User: Which surface does this nanobody cover on its target, a DUF1653 domain-containing protein from Betaproteobacteria?

Target: MSKLETPTMPKMADADDGLFKPGSKLRHIKTGGFYKVVLLANVEANLEPAYVYESLQSHDFWIRPKAEMEDGRFELVNA

Starting nanobody: QVQLQESGGGLVQPGGSLRLSCAASGFMPNLVGESWVRQAPGEGREWVSYISKSGSYIYYADSVKGRFTIARDNVKNTLYLLMDSLKSDDTAVYYCARLHILPPGGNVFGVKVVWGQGTQVTVSS

Backbone model:
């Protein structure tokens, strides 16, 4: 018999946990590069929150600690 | 290497339910977590749900909150997406994806995203 891992309710904390919401478009102020936030996740090896994000130029994916992502190097790009 | 195969898609009426499955085989180190990602015709990819490796952290996109549930069976190495109250806007190809940290040096790490083949979900009356 397999056990399914189901979350306890709810995931409203995702919207309140990070400065940048999933799907947000960001510009790196120093380099001018454009990125899309994928999600905010916990990296369990060090128990730290981290953003997964995608370069809109290369389409590579990156992971960066939340504190570093939110330190002012990225700005939201409003459509 | 790891390989992912989705199943369980199909045609369903609005308000209906489906369970998608993603069977994983093989191995890749440094798993961060697993996701469901959908792509509707003419649109970009939308990350609809994510579960961390341990299951301690779960994410849902606002568009699916309260209707979709991500679950994992570690014995069968299978990820699920339980979809309820389906709407026409949920019509898309659904992919499972695994996120793995690539081991270069530095404070920022690359992420390898391993994609499944996709399964079509069509919500139509």
């Amino acid at each position: 018999m397999s056990k399914l891992e189901t979350p306890t309710m709810p995931k409203m904390a995702d919207a309140d946990d990070g400065l940048f919401k999933p799907g947000s478009k960001l510009r790196h102020i120093k380099t001018g590069g454009f990125y899309k936030v994928v999600l905010l996740a916990n990296v369990e090896a060090n128990l730290e929150p981290a953003y997964v994000y995608e370069s809109l130029q290369s389409h590579d994916f990156w992971i960066r600690p939340k504190a570093e992502m939110e330190d002012g190097r990225f700005e939201l790009v409003n459509a | 290497q790891v390989q992912l195969q989705e199943s369980g898609g199909g045609l369903v009426q609005p308000g209906g339910s489906l369970r998608l499955s993603c069977a994983a085989s093989g191995f890749m180190p440094n798993l961060v977590g697993e996701s469901w990602v959908r792509q509707a015709p003419g649109e970009g990819r939308e990350w609809v749900s994510y579960i961390s490796k341990s299951g301690s952290y779960i994410y849902y996109a606002d568009s699916v909150k309260g209707r979709f549930t991500i679950a994992r069976d570690n014995v069968k190495n299978t990820l699920y997406l339980l979809m309820d109250s389906l709407k026409s806007d949920d019509t898309a190809v659904y992919y499972c994806a695994r996120l793995h940290i690539l081991p270069p040096g530095g404070n920022v790490f690359g992420v390898k995203v391993v994609w499944g083949q996709g399964t079509q979900v069509t919500v139509s009356s």

Model: It covers a largely hydrophobic face built from the target strands around Leu39, Val52 and Phe61 to Arg64, along with the loop carrying Glu44 and part of the N-terminal tail. CDR2, CDR3 and parts of the framework make the contacts. Numbering runs sequentially along each chain and follows no antibody scheme. Every structure and binding effect described here is computed, not measured.

User: With the starting design as the current lead, what does Y57K do?

Model: Tyr57 in CDR2 lies against target Leu40 and Ala41 and hydrogen bonds to the Leu40 backbone. Lysine is predicted to impair binding. The mutant has no reliable placement, so its contacts are unknown, but a flexible, charged chain probably cannot replace both ring and hydroxyl.

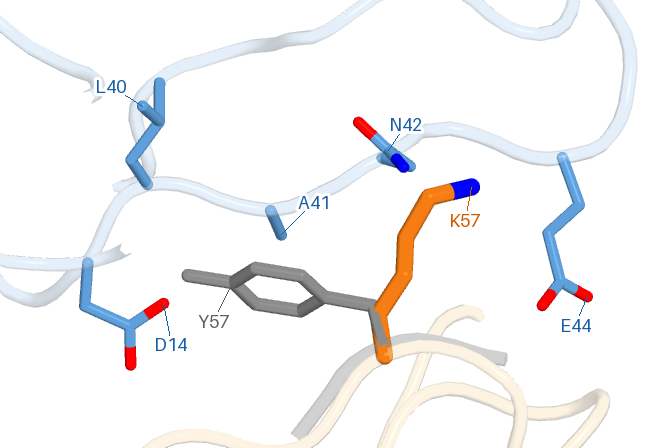
Y57K is overlaid on the earlier pose, with the old side chain gray, the new one orange, and target residues including Leu40 and Ala41 blue. Here and below, any dashes link polar atoms that lie close in one sampled model; the discussion ignores those that don't recur across predictions.

User: What about V111Y?

Model: Val111 in CDR3 makes a backbone hydrogen bond with target Phe61 and nestles against Phe61, Trp62 and Ile63. Computed binding goes down with tyrosine. No dependable complex emerges, perhaps because the ring is too large to let the backbones pair.

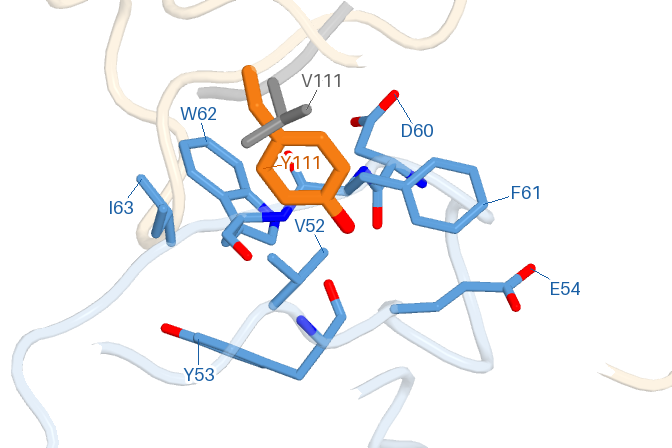
V111Y is overlaid on the earlier pose near target Val52, Phe61, Trp62 and Ile63.

User: How does S52K fare?

Model: Ser52 in CDR2 touches target Glu44 and hydrogen bonds to it. The mutant is less likely to bind, by the model, and its position is uncertain. Lysine complements the glutamate's charge, but may be too long for such a close approach.

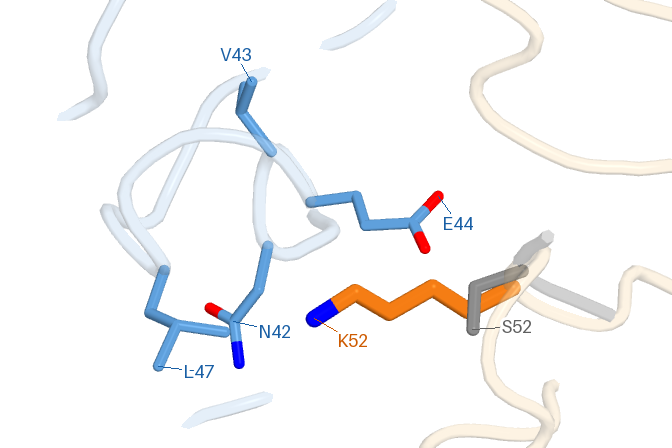
S52K is shown with target Asn42, Val43, Glu44 and Leu47.

User: And S52D?

Model: This replaces the same hydroxyl beside target Glu44 and is predicted to be damaging. The binding geometry is unresolved, though aspartate would plausibly repel the glutamate. With both charges disfavored, the site seems to suit a small, neutral hydrogen bond donor.

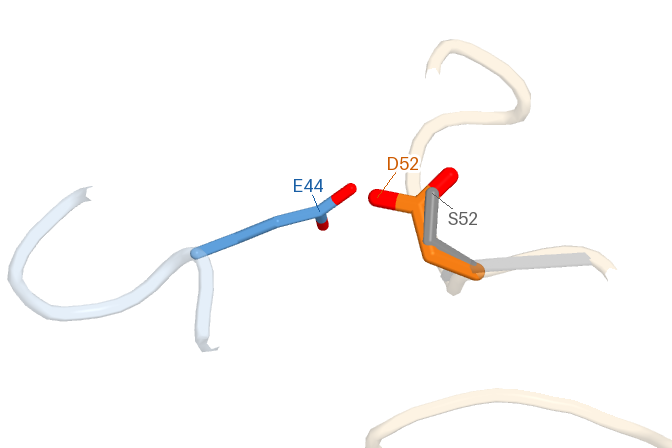
S52D is overlaid on the earlier pose beside target Glu44.

User: What happens with V111R?

Model: Arginine replaces the valine resting on target Phe61, Trp62 and Ile63, and predicted affinity decreases. The model cannot place this mutant with confidence. A long, charged side chain is probably costly to bury among those nonpolar groups.

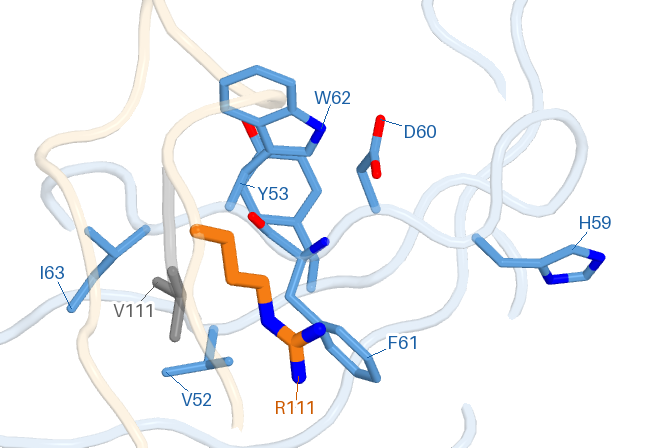
V111R is overlaid on the earlier pose near target Asp60, Phe61, Trp62 and Ile63.

User: What does S35E do?

Model: Ser35 in CDR1 has no lasting contact with the target. Glutamate there is predicted to impair binding and leaves no trustworthy pose. Lost contacts cannot explain this, although added size and charge near target Val38 and Leu39 might.

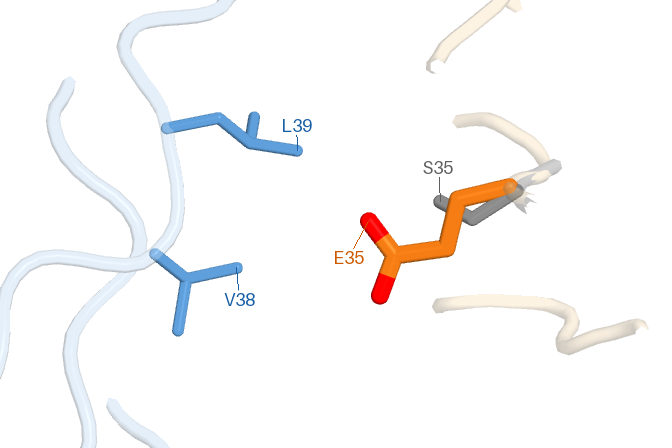
S35E is overlaid on the earlier pose near target Val38 and Leu39.

User: How about Y50R?

Model: Tyr50 in CDR2 leans on target Leu39. With arginine, computed binding goes down and the arrangement of the complex becomes uncertain. The likely cost is trading a broad aromatic surface for a charge beside a hydrophobic residue.

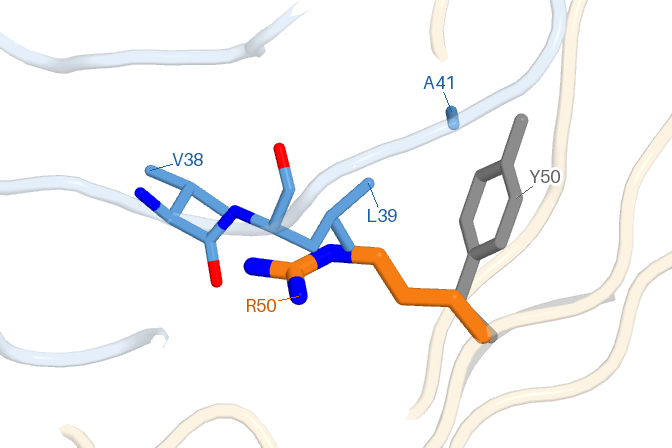
Y50R is overlaid on the earlier pose near target Val38, Leu39 and Ala41.

User: And Y50V?

Model: Here the ring against target Leu39 gives way to a small, branched side chain. Predicted affinity decreases, with no reliable pose to inspect. Being hydrophobic is apparently not enough, and valine may simply fall short of the leucine.

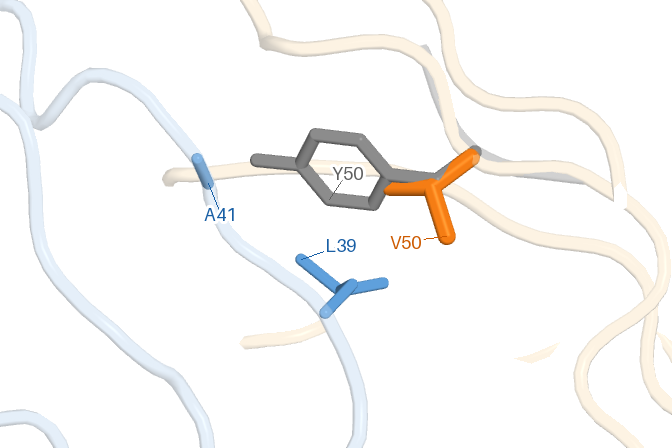
Y50V is overlaid on the earlier pose near target Leu39 and Ala41.

User: What about Y50E?

Model: Glutamate takes the place of the tyrosine covering target Leu39. The substitution is predicted to be damaging, and its contacts cannot be assigned. Since positive, negative and small nonpolar replacements all lose ground, a large, uncharged ring seems the better match.

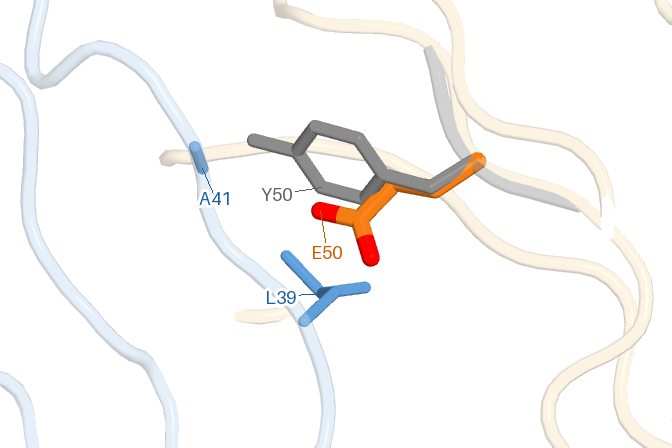
Y50E is overlaid on the earlier pose beside target Leu39 and Ala41.

User: How does V111F compare with the current lead?

Model: It puts a nonpolar ring where valine meets target Phe61, Trp62 and Ile63. By the model, this mutant is less likely to bind, and it finds no convincing placement. That suggests tyrosine's difficulty lies in the ring's size or shape, since removing the hydroxyl does not cure it.

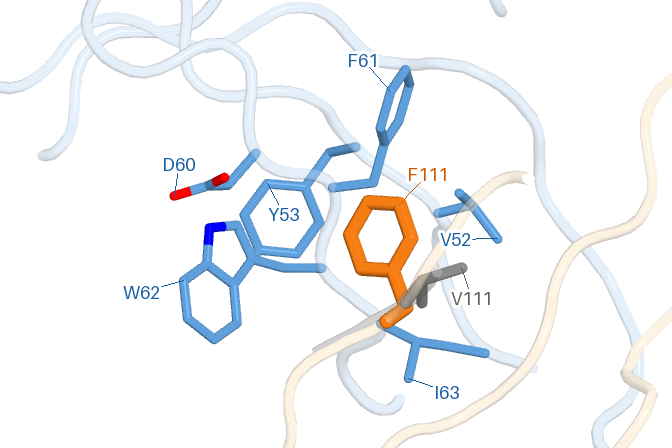
V111F is overlaid on the earlier pose near target Val52, Phe61, Trp62 and Ile63.

User: And V111W?

Model: The valine against target Phe61, Trp62 and Ile63 becomes the largest side chain of all. Computed binding goes down. No clear pose results, which fits the idea that a rigid aromatic group crowds this site.

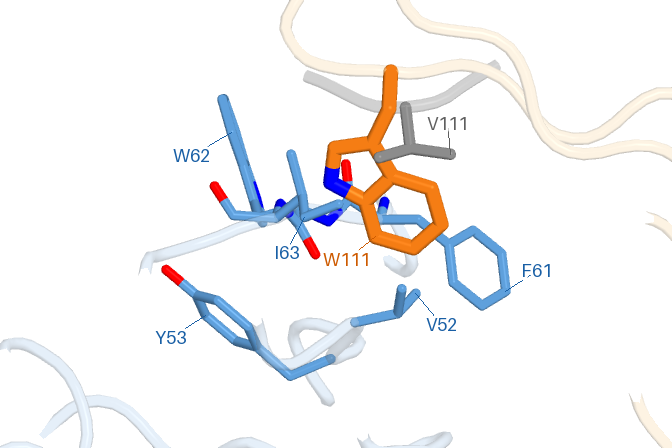
V111W is overlaid on the earlier pose among target Val52, Tyr53, Phe61, Trp62 and Ile63.

User: What does I101W do?

Model: Ile101 in CDR3 only grazes target Val43 and Ile63. Tryptophan is predicted to impair binding, and where the mutant would sit is unclear. A light contact need not mean spare room, and the indole may clash with the target or distort the binder's loop.

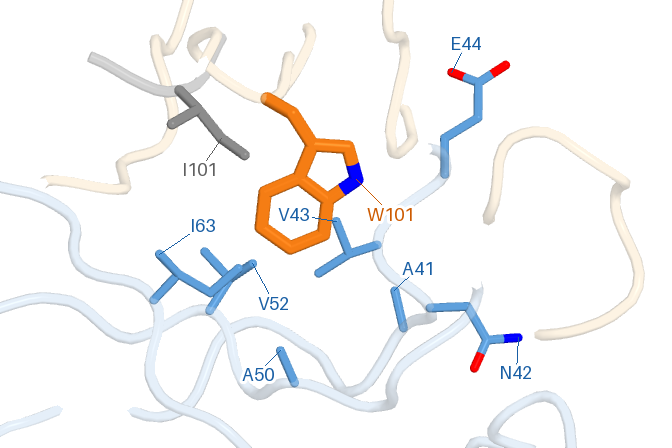
I101W is shown with target residues including Val43, Val52 and Ile63.

User: What happens with V111L?

Model: Leucine replaces the valine that contacts target Phe61, Trp62 and Ile63. It is predicted to be tolerated, with about the same binding, so the starting design remains the current lead. Leu111 keeps those contacts and the backbone hydrogen bond, and also reaches target Val52. A modest aliphatic side chain appears to fit where rings and arginine do not.

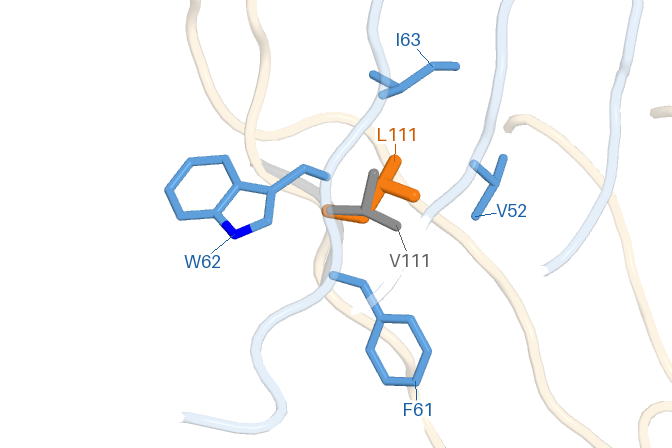
V111L is shown with target Val52, Phe61, Trp62 and Ile63.

User: How about S56Y?

Model: Ser56 in CDR2 hydrogen bonds to target Glu44. Predicted affinity decreases with tyrosine, and the model settles on no dependable complex. The ring may be too bulky for the place where this loop wraps around the glutamate.

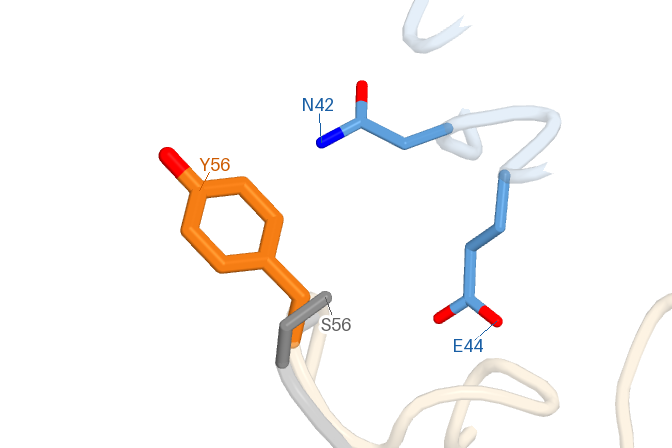
S56Y is overlaid on the earlier pose near target Asn42 and Glu44.

User: What does G110K do?

Model: Gly110 in CDR3 makes only faint contact with target Phe61 and Trp62. Computed binding goes up by a large margin, and this mutant becomes the current lead. Lys110 lies along target Trp62 and Asp60 and forms a salt bridge with the aspartate. The gain probably draws on both parts of lysine: its hydrocarbon stem can cover the tryptophan while its charged tip meets the acid. Glycine has no side chain to do either.

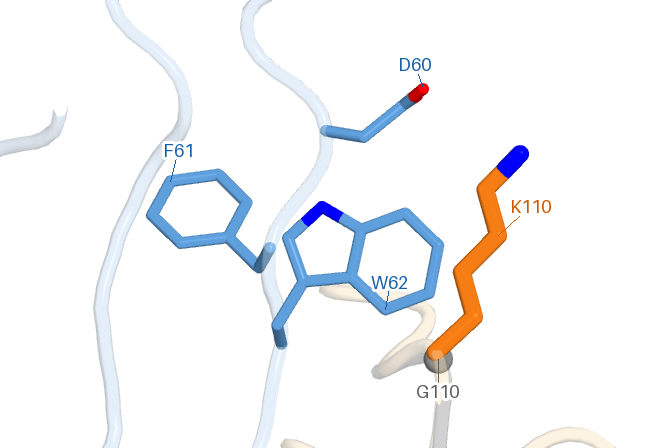
G110K is shown with target Asp60, Phe61 and Trp62.

User: With Lys110 in place, what does G55F do?

Model: Gly55 in CDR2 just brushes target Glu44. Predicted affinity is essentially unchanged, and the substitution is not carried forward. Phe55 rests against target Glu5 and Pro7, and binder Tyr57 gains contact with target Leu40. However, binder Arg45 loses its salt bridge to target Glu54, and binder Trp115 leaves target Phe61. The gains and losses may cancel.

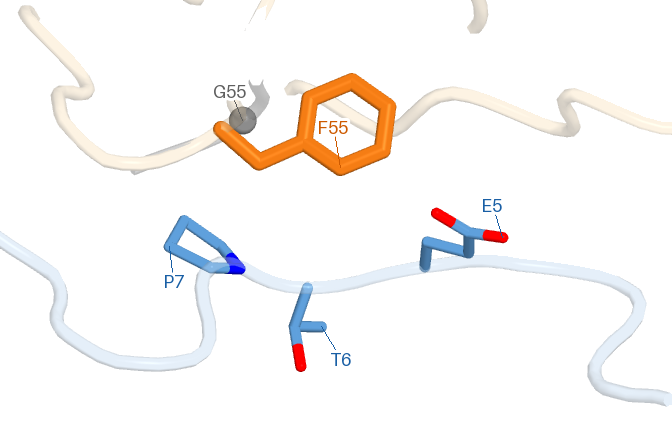
G55F is shown with target Glu5, Thr6 and Pro7.

User: And S56T?

Model: This adds a methyl group to binder Ser56, a hydrogen bond partner of target Glu44. The change is predicted to be tolerated without real benefit, so the current lead keeps serine. Thr56 holds no steady contact, while binder Ile58 gains contact with target Pro7 and binder Trp115 loses target Phe61. This hydrogen bond thus seems dispensable, at least with Lys110 present, which points to bulk as tyrosine's problem here.

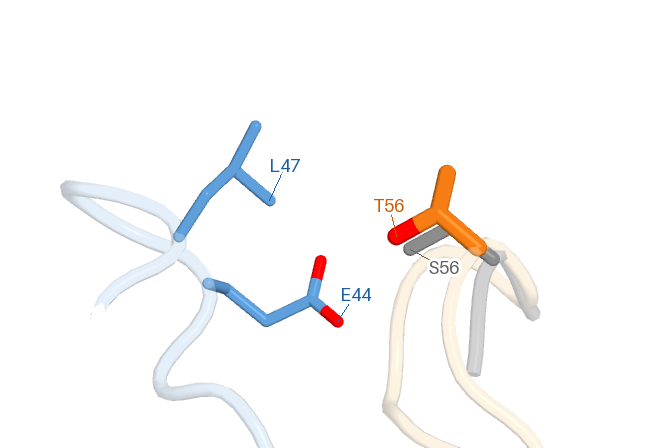
S56T is shown with target Glu44 and Leu47.

User: What about N107S?

Model: Asn107 in CDR3 sits against target Pro65 and hydrogen bonds to target Glu68. Serine is predicted to be advantageous, and this mutant becomes the current lead. Ser107 keeps both interactions, while binder Ile101 settles onto target Ile63 and binder Trp115 loses contact with target Phe61. The shorter side chain may let CDR3 seat more closely, though the contacts alone do not establish why it helps.

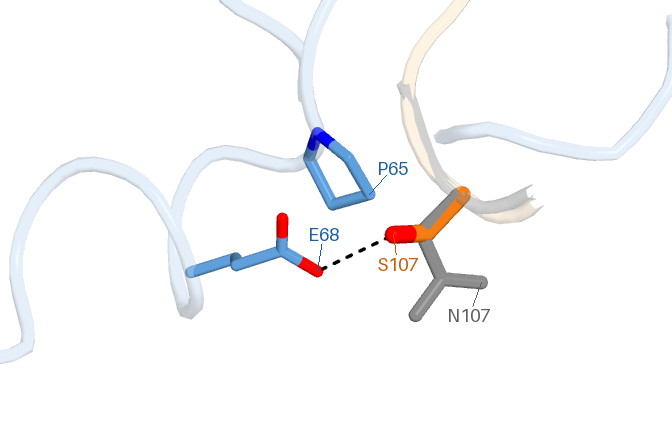
N107S is shown with target Pro65 and Glu68.

User: Which design comes out best overall?

Model: The G110K/N107S mutant does. By the model it is far more likely to bind than the starting nanobody, although confidence in its interface is only moderate.

Its sequence is: QVQLQESGGGLVQPGGSLRLSCAASGFMPNLVGESWVRQAPGEGREWVSYISKSGSYIYYADSVKGRFTIARDNVKNTLYLLMDSLKSDDTAVYYCARLHILPPGGSVFKVKVVWGQGTQVTVSS

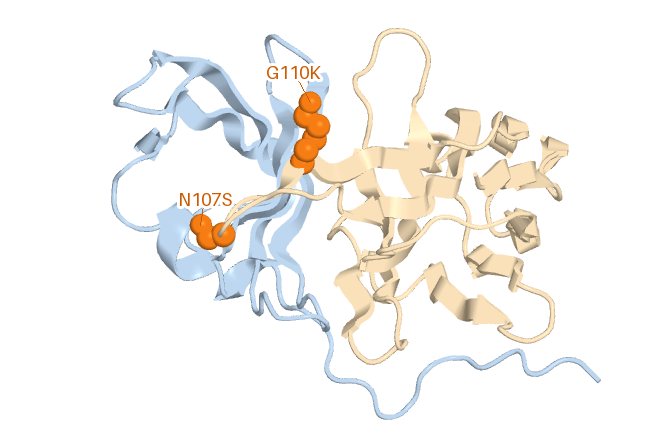
The whole final complex is shown with the target pale blue, the binder pale orange, and the side chains of G110K/N107S as orange spheres.

User: What does this target want from a binder?

Model: The predictions favor a CDR3 that runs along the target strand, with binder Phe109 and Val111 pairing backbone to backbone with target Ile63 and Phe61, respectively. Position 111 suits valine or leucine. Lysine at 110, reaching target Asp60 and Trp62, brings the largest computed gain, and serine is preferred to asparagine at 107, beside target Pro65 and Glu68.

In CDR2, they favor tyrosines at 50 and 57 over the target stretch from Leu39 to Asn42, and small hydroxyl side chains near target Glu44: serine at 52, and serine or threonine at 56. Binder Ser54 also bonds to that glutamate, and binder Trp47 and Val113 cover target Phe61, though no mutant tests them.

The changes to avoid, by these predictions, are aromatic rings or arginine at binder position 111, bulky rings at 56 and 101, either charge at 50 or 52, valine at 50, lysine at 57 and glutamate at 35. An opposite charge on the target is not sufficient reason to add a lysine, as positions 52 and 110 suggest: it seems to help only where the whole side chain fits.